Q: An aspartate juts from a helix beside a patch of leucines on the target, a DNA repair protein MmcB-related protein from Alphaproteobacteria. The binder is a nanobody, with each chain numbered sequentially.

Target: MTRGAARLFEDLGCAVVTEFTLANGRRADVAALAADGGISLVEVKSGVPDFRADAKWSEYLDFCDSLYFAVAPTFPLDLLPGAAICGVILADAWEATILRPAPVQRLAAARRRAMTIRIARVAASRLRAFTDPRL

Starting nanobody: QVQLVESGGGLVQAGGSLRLSCAASGFNFSNAILHWYRQAPGKEREWVAAIGAKRGYKHYADSVKGRFTISRDNAKNTVYLQMNSLKPEDTAVYYCNVLAPGTFPRYDEYWGQGTQVTVSS

Computed backbone of the complex, before any changes:
Amino acid sequence: MTRGAARLFEDLGCAVVTEFTLANGRRADVAALAADGGISLVEVKSGVPDFRADAKWSEYLDFCDSLYFAVAPTFPLDLLPGAAICGVILADAWEATILRPAPVQRLAAARRRAMTIRIARVAASRLRAFTDPRL
Amino acid sequence: QVQLVESGGGLVQAGGSLRLSCAASGFNFSNAILHWYRQAPGKEREWVAAIGAKRGYKHYADSVKGRFTISRDNAKNTVYLQMNSLKPEDTAVYYCNVLAPGTFPRYDEYWGQGTQVTVSS
């Protein structure tokens, strides 16, 4: 599911990092940075137990303009937060499609700047590690 | 002005087939995400199938997987639902749904008026 969600946002013109750690210590499955500086986060939920175990998903809202949950088509959609809070992505192994678009709640300028810098630093570090592995 | 016109519904015997169409205008069809939903009497509207824009990825609810096929013809601005091996529980009003891209990440959502499908046993 994570790869499908990442590809979806790349096809929409975003730069994407996966397994992205936020300043509050939580890890988003996908962070997508649009050309205009828009930030989307995607949380992949493998099933109902996975969703119910995450009591703090609302903390992601402080770090993005739009929040999505990515779920299998079999996931009970009525368990997800409503349309005023998040979007929904249908994903299976390698494929993802937006079922419900997320609302946009613009980040404050300082938080947007911090997130943009953090995304860039993570991406650069991973690129260096991949192209110059020291292990 | 956005217009969505569903057609192809009707009465069919169990085990039969129907092909629904939704003709669209008033937006960039080739960039839109397309869905089919249905609503049976006394039930909430449920998602049936989706087809993406760029990659054309198809997704199906479990209740229809293997029996229904969503497709799109961007030259005709039309989305289709081929429904095979129909069952009485497929009886519903079928709606096309469009997510038309605005300035990313925004989408405008549009609904058709629906077409009735009735499957007799």

What kind of evidence is there for this pair?

A: Every structure and outcome here is computed, and none is measured experimentally.

Q: The first mutant combines A53L in the nanobody's CDR2 with P105L and Y107F in CDR3. How does it fare?

A: Originally, A53 has no steady contact, P105 rests on target V104, and Y107 on target I98 and P101. The mutant ranks higher and becomes the best design so far. L53 reaches target L8, D11 and L12, L105 settles against target C14, A34, I39 and S40, and F107 adds target L12. Binder F104 also gains a backbone hydrogen bond to target D36. Broader hydrophobic coverage probably helps, though no single mutation can take the credit.

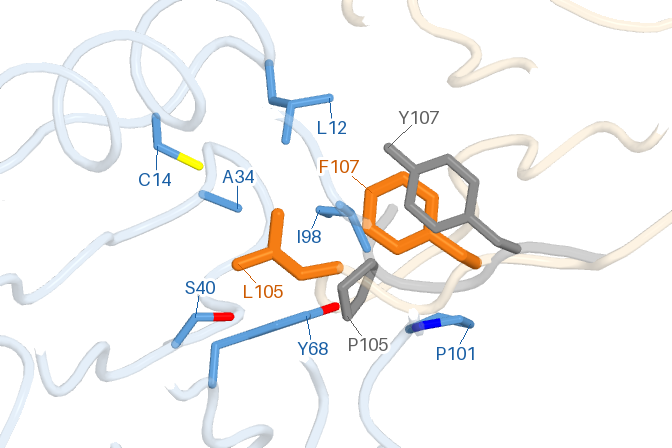
P105L and Y107F near target L12, C14, A34 and I98, with old side chains gray, new ones orange and target residues blue. Here and below, any dashes link polar atoms that lie close in one sampled model; only those that persist from model to model count as bonds in the text.

Q: Building on that, what about L99I, F104H and L105F?

A: Binder L99 touches target P101, F104 lies against target D36, G38, R106 and R112, and L105 occupies the target's C14 and A34 patch. Together the mutations are predicted to weaken binding. I99 adds target I98, but H104 loses the hydrogen bond and most contact, while F105 shifts into the former site of F104. One ring apparently cannot replace two seated side chains.

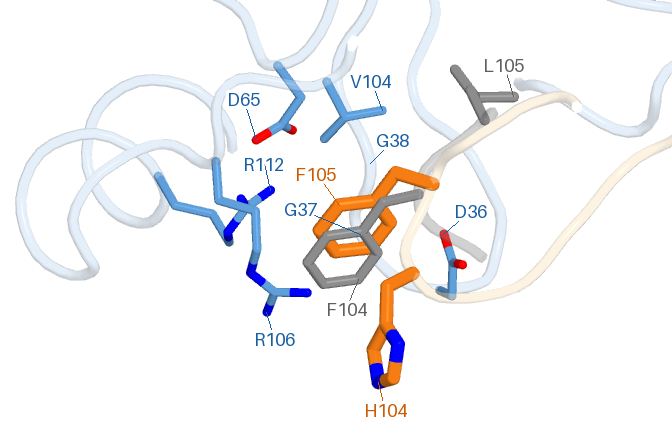
L105F and F104H near target D36, G38, R106 and R112.

Q: And L99P alone, at the leucine touching target P101?

A: It ranks lower. Proline only grazes that partner, although binder E109 picks it up. Lost packing or a constrained backbone could be responsible.

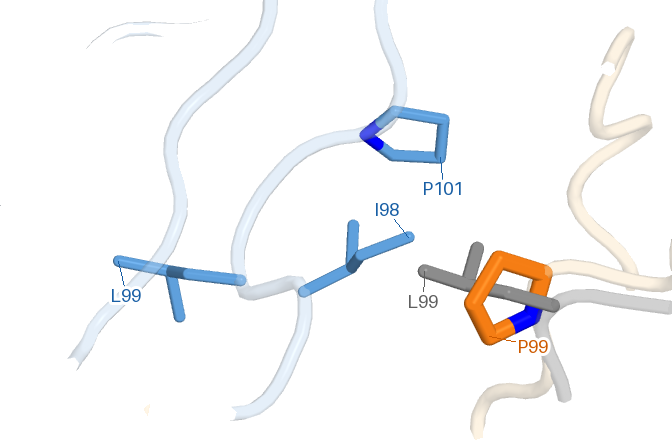
L99P with target I98, L99 and P101.

Q: Binder R106 leans on target V104. What does R106H do?

A: It is predicted to be tolerated, without gain, so it is not kept. Histidine touches the same valine, suggesting that this contact does not need arginine's charge.

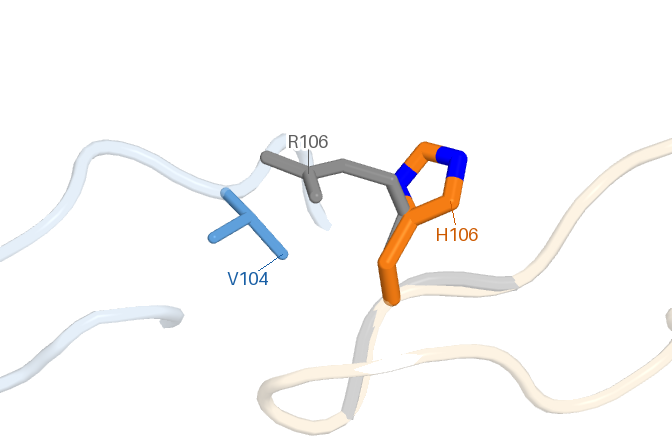
R106H beside target V104.

Q: In CDR1, H35 hydrogen-bonds to the backbone of target I98 and touches target L99. What happens with H35F?

A: The ranking holds level, and histidine stays. Phenylalanine gives up the bond but still meets target L99, so the bond seems dispensable here.

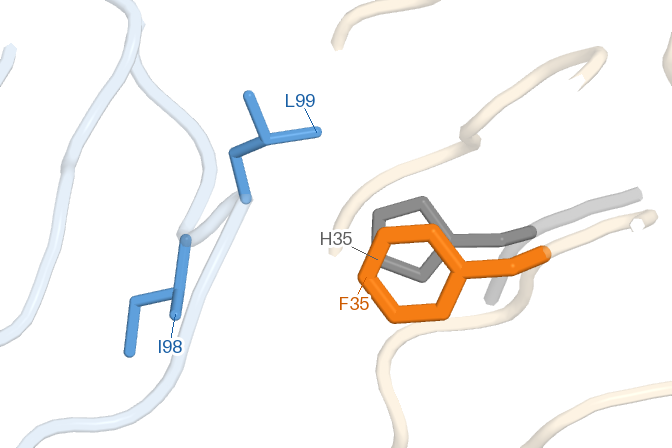
H35F beside target I98 and L99.

Q: How about N31K, I33T and I51L together?

A: N31 brushes target D11 and L12, I33 sits on target I98, and I51 skims target T97. Expected affinity is about unchanged, and none is retained. All three replacements make only glancing contact, so close packing at binder position 33 may be optional.

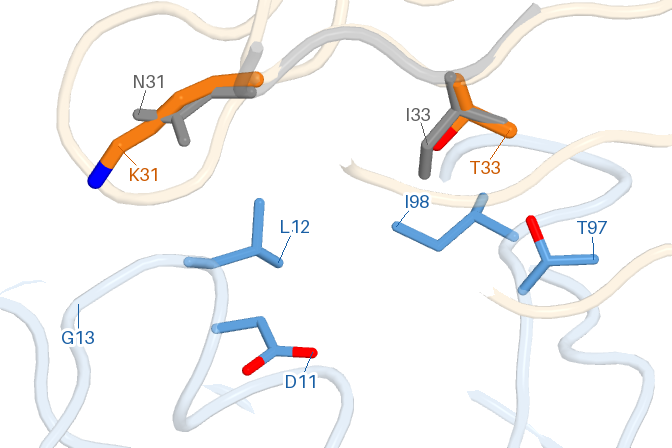
I33T and N31K near target D11, L12, T97 and I98.

Q: What of N31Y, L53F and T103Y?

A: L53 covers target L8, D11 and L12, whereas N31 just brushes that helix and T103 grazes target D36. This mutant ranks about the same and is set aside. F53 keeps target D11 and L12, Y31 has no steady partner, and Y103 remains peripheral. The extra aromatic bulk seems to find nothing more to cover.

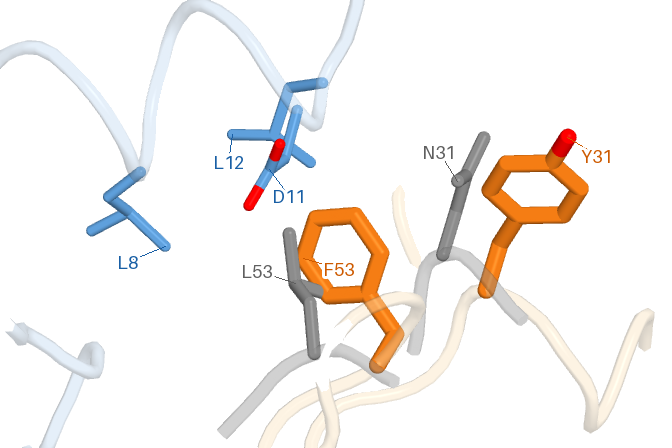
L53F and N31Y near target L8, D11 and L12.

Q: And L53V, K54R and L105Y?

A: Beforehand, L53 lies on the helix, K54 forms a salt bridge with target D11, and L105 fills the patch around target A34. The combination is predicted to destabilize the complex. V53 loses both target leucines, and R54 trades the salt bridge for a bond to the D11 backbone. Y105 still meets target C14 and A34 and bonds to the backbone of target L12 and G13. The CDR2 losses may outweigh those new bonds.

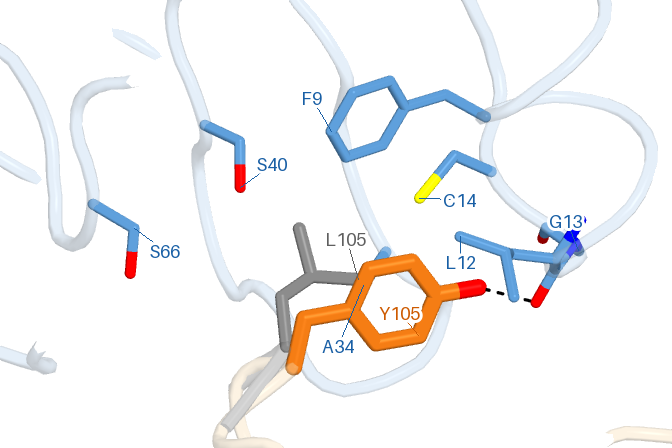
L105Y among target F9, L12, G13, C14 and A34.

Q: What follows from Y57V, F104L and R106P?

A: Y57 spans target L90, A91 and E95 through T97, F104 holds the site around target D36, and binder R106 touches target V104. The mutant ranks far lower. V57 retains only target E95, L104 keeps its backbone bond but loses target G38 and R112, and P106 makes little contact. Smaller side chains and a proline-distorted CDR3 are both plausible causes.

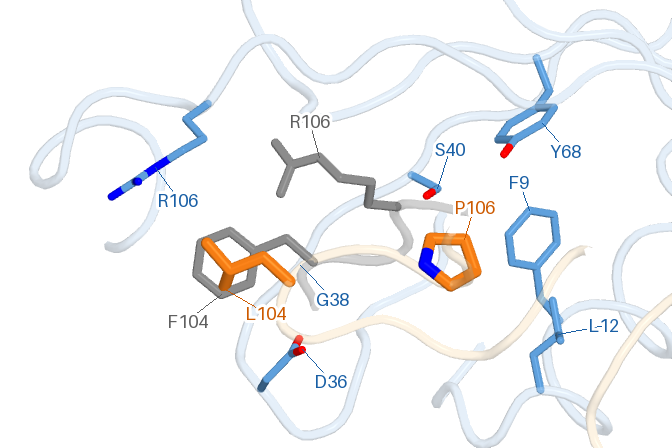
F104L and R106P near target F9, D36, G38 and R106.

Q: Suppose L53N, F104N and L105H replace the residues on the target's helix, D36 loop and A34 patch, respectively?

A: That is expected to reduce affinity sharply. Both asparagines scarcely reach the target, while H105 keeps target A34 and hydrogen-bonds to D36. A new polar bond probably cannot repay so much lost hydrophobic packing.

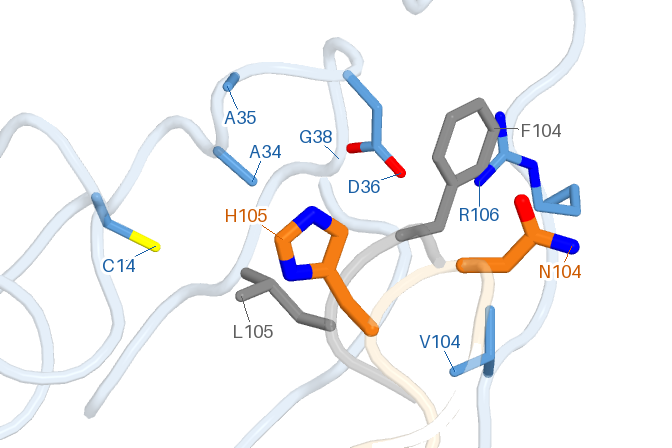
L105H and F104N near target C14, A34, D36 and G38.

Q: How do N31T, G56L and L99Y compare?

A: N31 and G56 lie at the margins, near target L12 and E95 respectively, and binder L99 meets target P101. The trio is predicted to be tolerated but brings no advantage and is dropped. T31 and L56 stay marginal, and Y99 preserves the proline contact, which apparently accommodates a larger side chain.

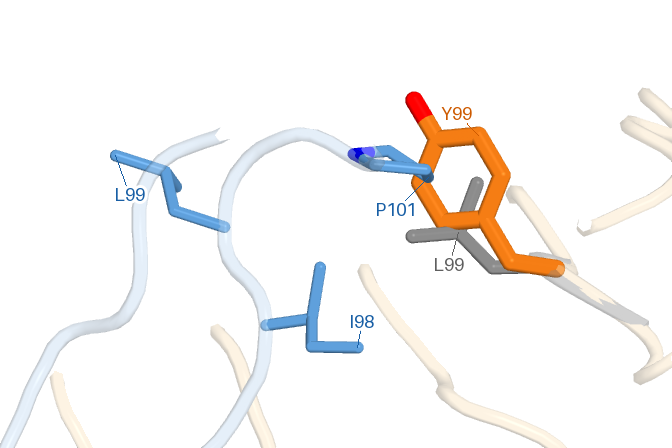
L99Y with target I98, L99 and P101.

Q: And G56S, at that glycine skimming target E95?

A: Predicted binding hardly moves, so glycine remains. Serine makes the same faint contact, consistent with a position that contributes little.

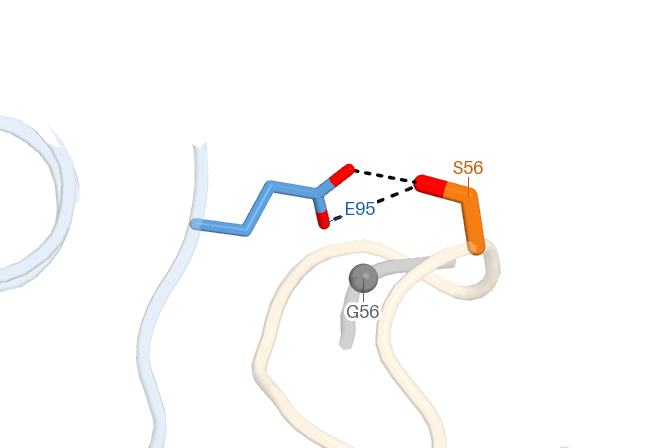
G56S beside target E95.

Q: What does Y57L do, given the tyrosine's spread from target L90 to T97?

A: It ranks level with the best design so far and is not adopted. Leucine touches only target E95, so the tyrosine's other contacts seem to matter little in this arrangement. That hints that the earlier Y57V mutant suffers mainly from its CDR3 mutations.

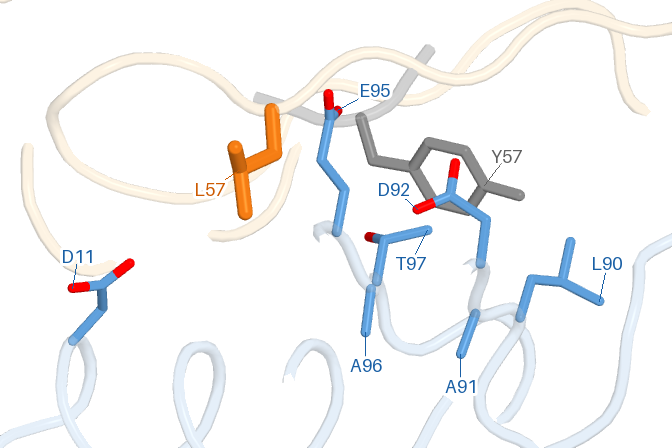
Y57L near target L90, A91, E95, A96 and T97.

Q: Binder I33 sits on target I98. What about I33R?

A: It is predicted to be damaging. Arginine reaches target L12 and bonds to the L8 backbone, while binder L53 loses target D11 and L12. Since threonine is tolerated here in combination, the likely trouble is a long, charged side chain displacing its neighbor.

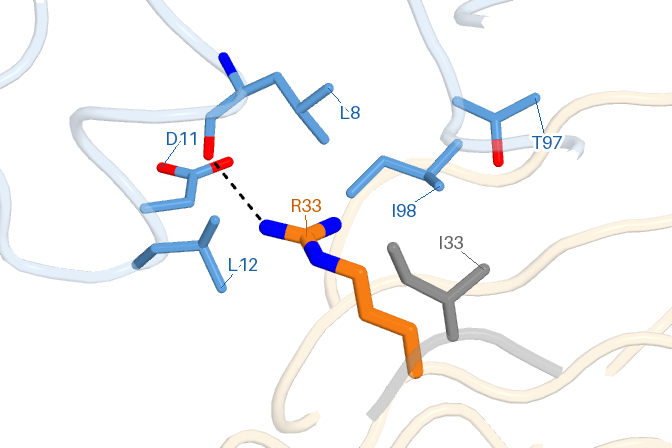
I33R among target L8, D11, L12 and I98.

Q: The binder's own P101, in CDR3, has no steady target contact. What does P101L do?

A: It is predicted to strengthen binding greatly, and this becomes the best design so far. Leucine itself only grazes target L12, which does not explain the gain. Elsewhere, binder I33 gains target L12 and H35 hydrogen-bonds to target T97, while a few other contacts lapse. Removing proline may let the loop and interface resettle.

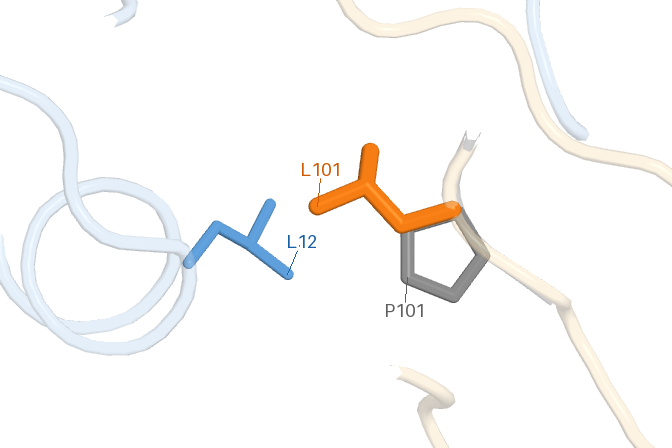
P101L beside target L12.

Q: From there, what about K54R, Y57N and L101G?

A: K54 now touches target D11 and makes a backbone hydrogen bond with it. Y57 lies along target R7, L8 and D11, bonding to the backbone of G4, L8 and A96, and L101 grazes target L12. The mutant ranks lower. R54 loosens, N57 exchanges that network for a bond to target D11 and contact with E95, and G101 has no steady partner. Reduced helix coverage or a floppier CDR3 could explain it.

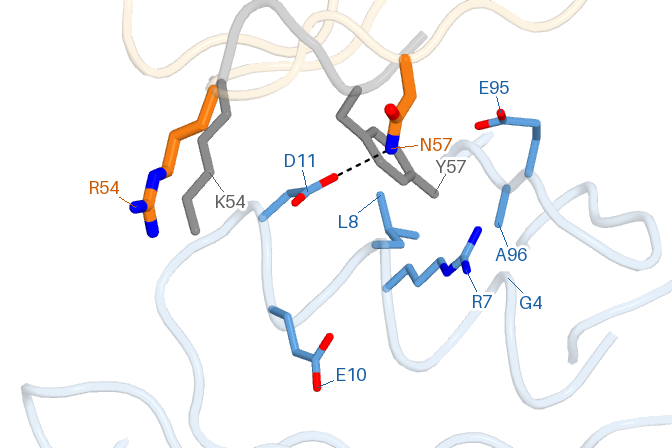
Y57N and K54R near target G4, R7, L8, D11 and E95.

Q: Which design comes out best overall?

A: The one carrying A53L, P101L, P105L and Y107F. It ranks far higher than the start, and its interface is predicted with confidence.

Final nanobody: QVQLVESGGGLVQAGGSLRLSCAASGFNFSNAILHWYRQAPGKEREWVAAIGLKRGYKHYADSVKGRFTISRDNAKNTVYLQMNSLKPEDTAVYYCNVLALGTFLRFDEYWGQGTQVTVSS

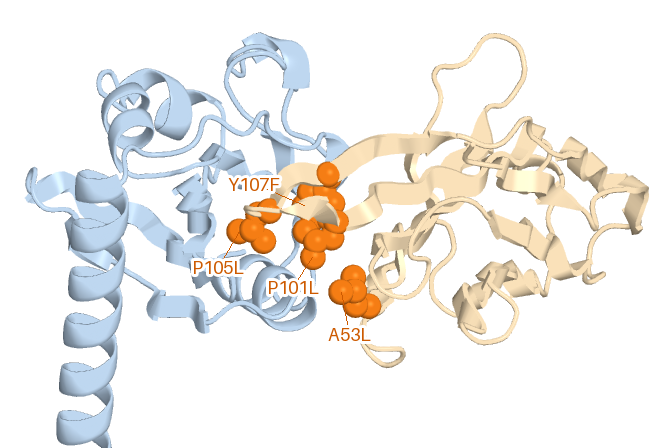
The final complex, with the target pale blue, the binder pale orange and side chains that differ from the start as orange spheres.

Q: So what does this target want from a binder?

A: The predictions favor hydrophobic side chains on neighboring patches. In CDR3, these are phenylalanine at 104 against target D36, G38, R106 and R112, leucine at 105 on target F9, C14 and A34, and L99 and F107 over target I98 and P101. Leucine in place of proline at binder 101 is the clearest single gain, possibly through loop shape.

On the target helix, they favor a sizable nonpolar residue at binder 53 against L12, with binder K54 on D11 and Y57 alongside. Binder I33, H35 and W47 cover the strand around target T97 and I98.

They disfavor arginine at binder 33, proline at 99, and combinations that shrink or make polar the side chains at 53 and 104. Changes at the peripheral positions 31, 56 and 103 appear to offer little.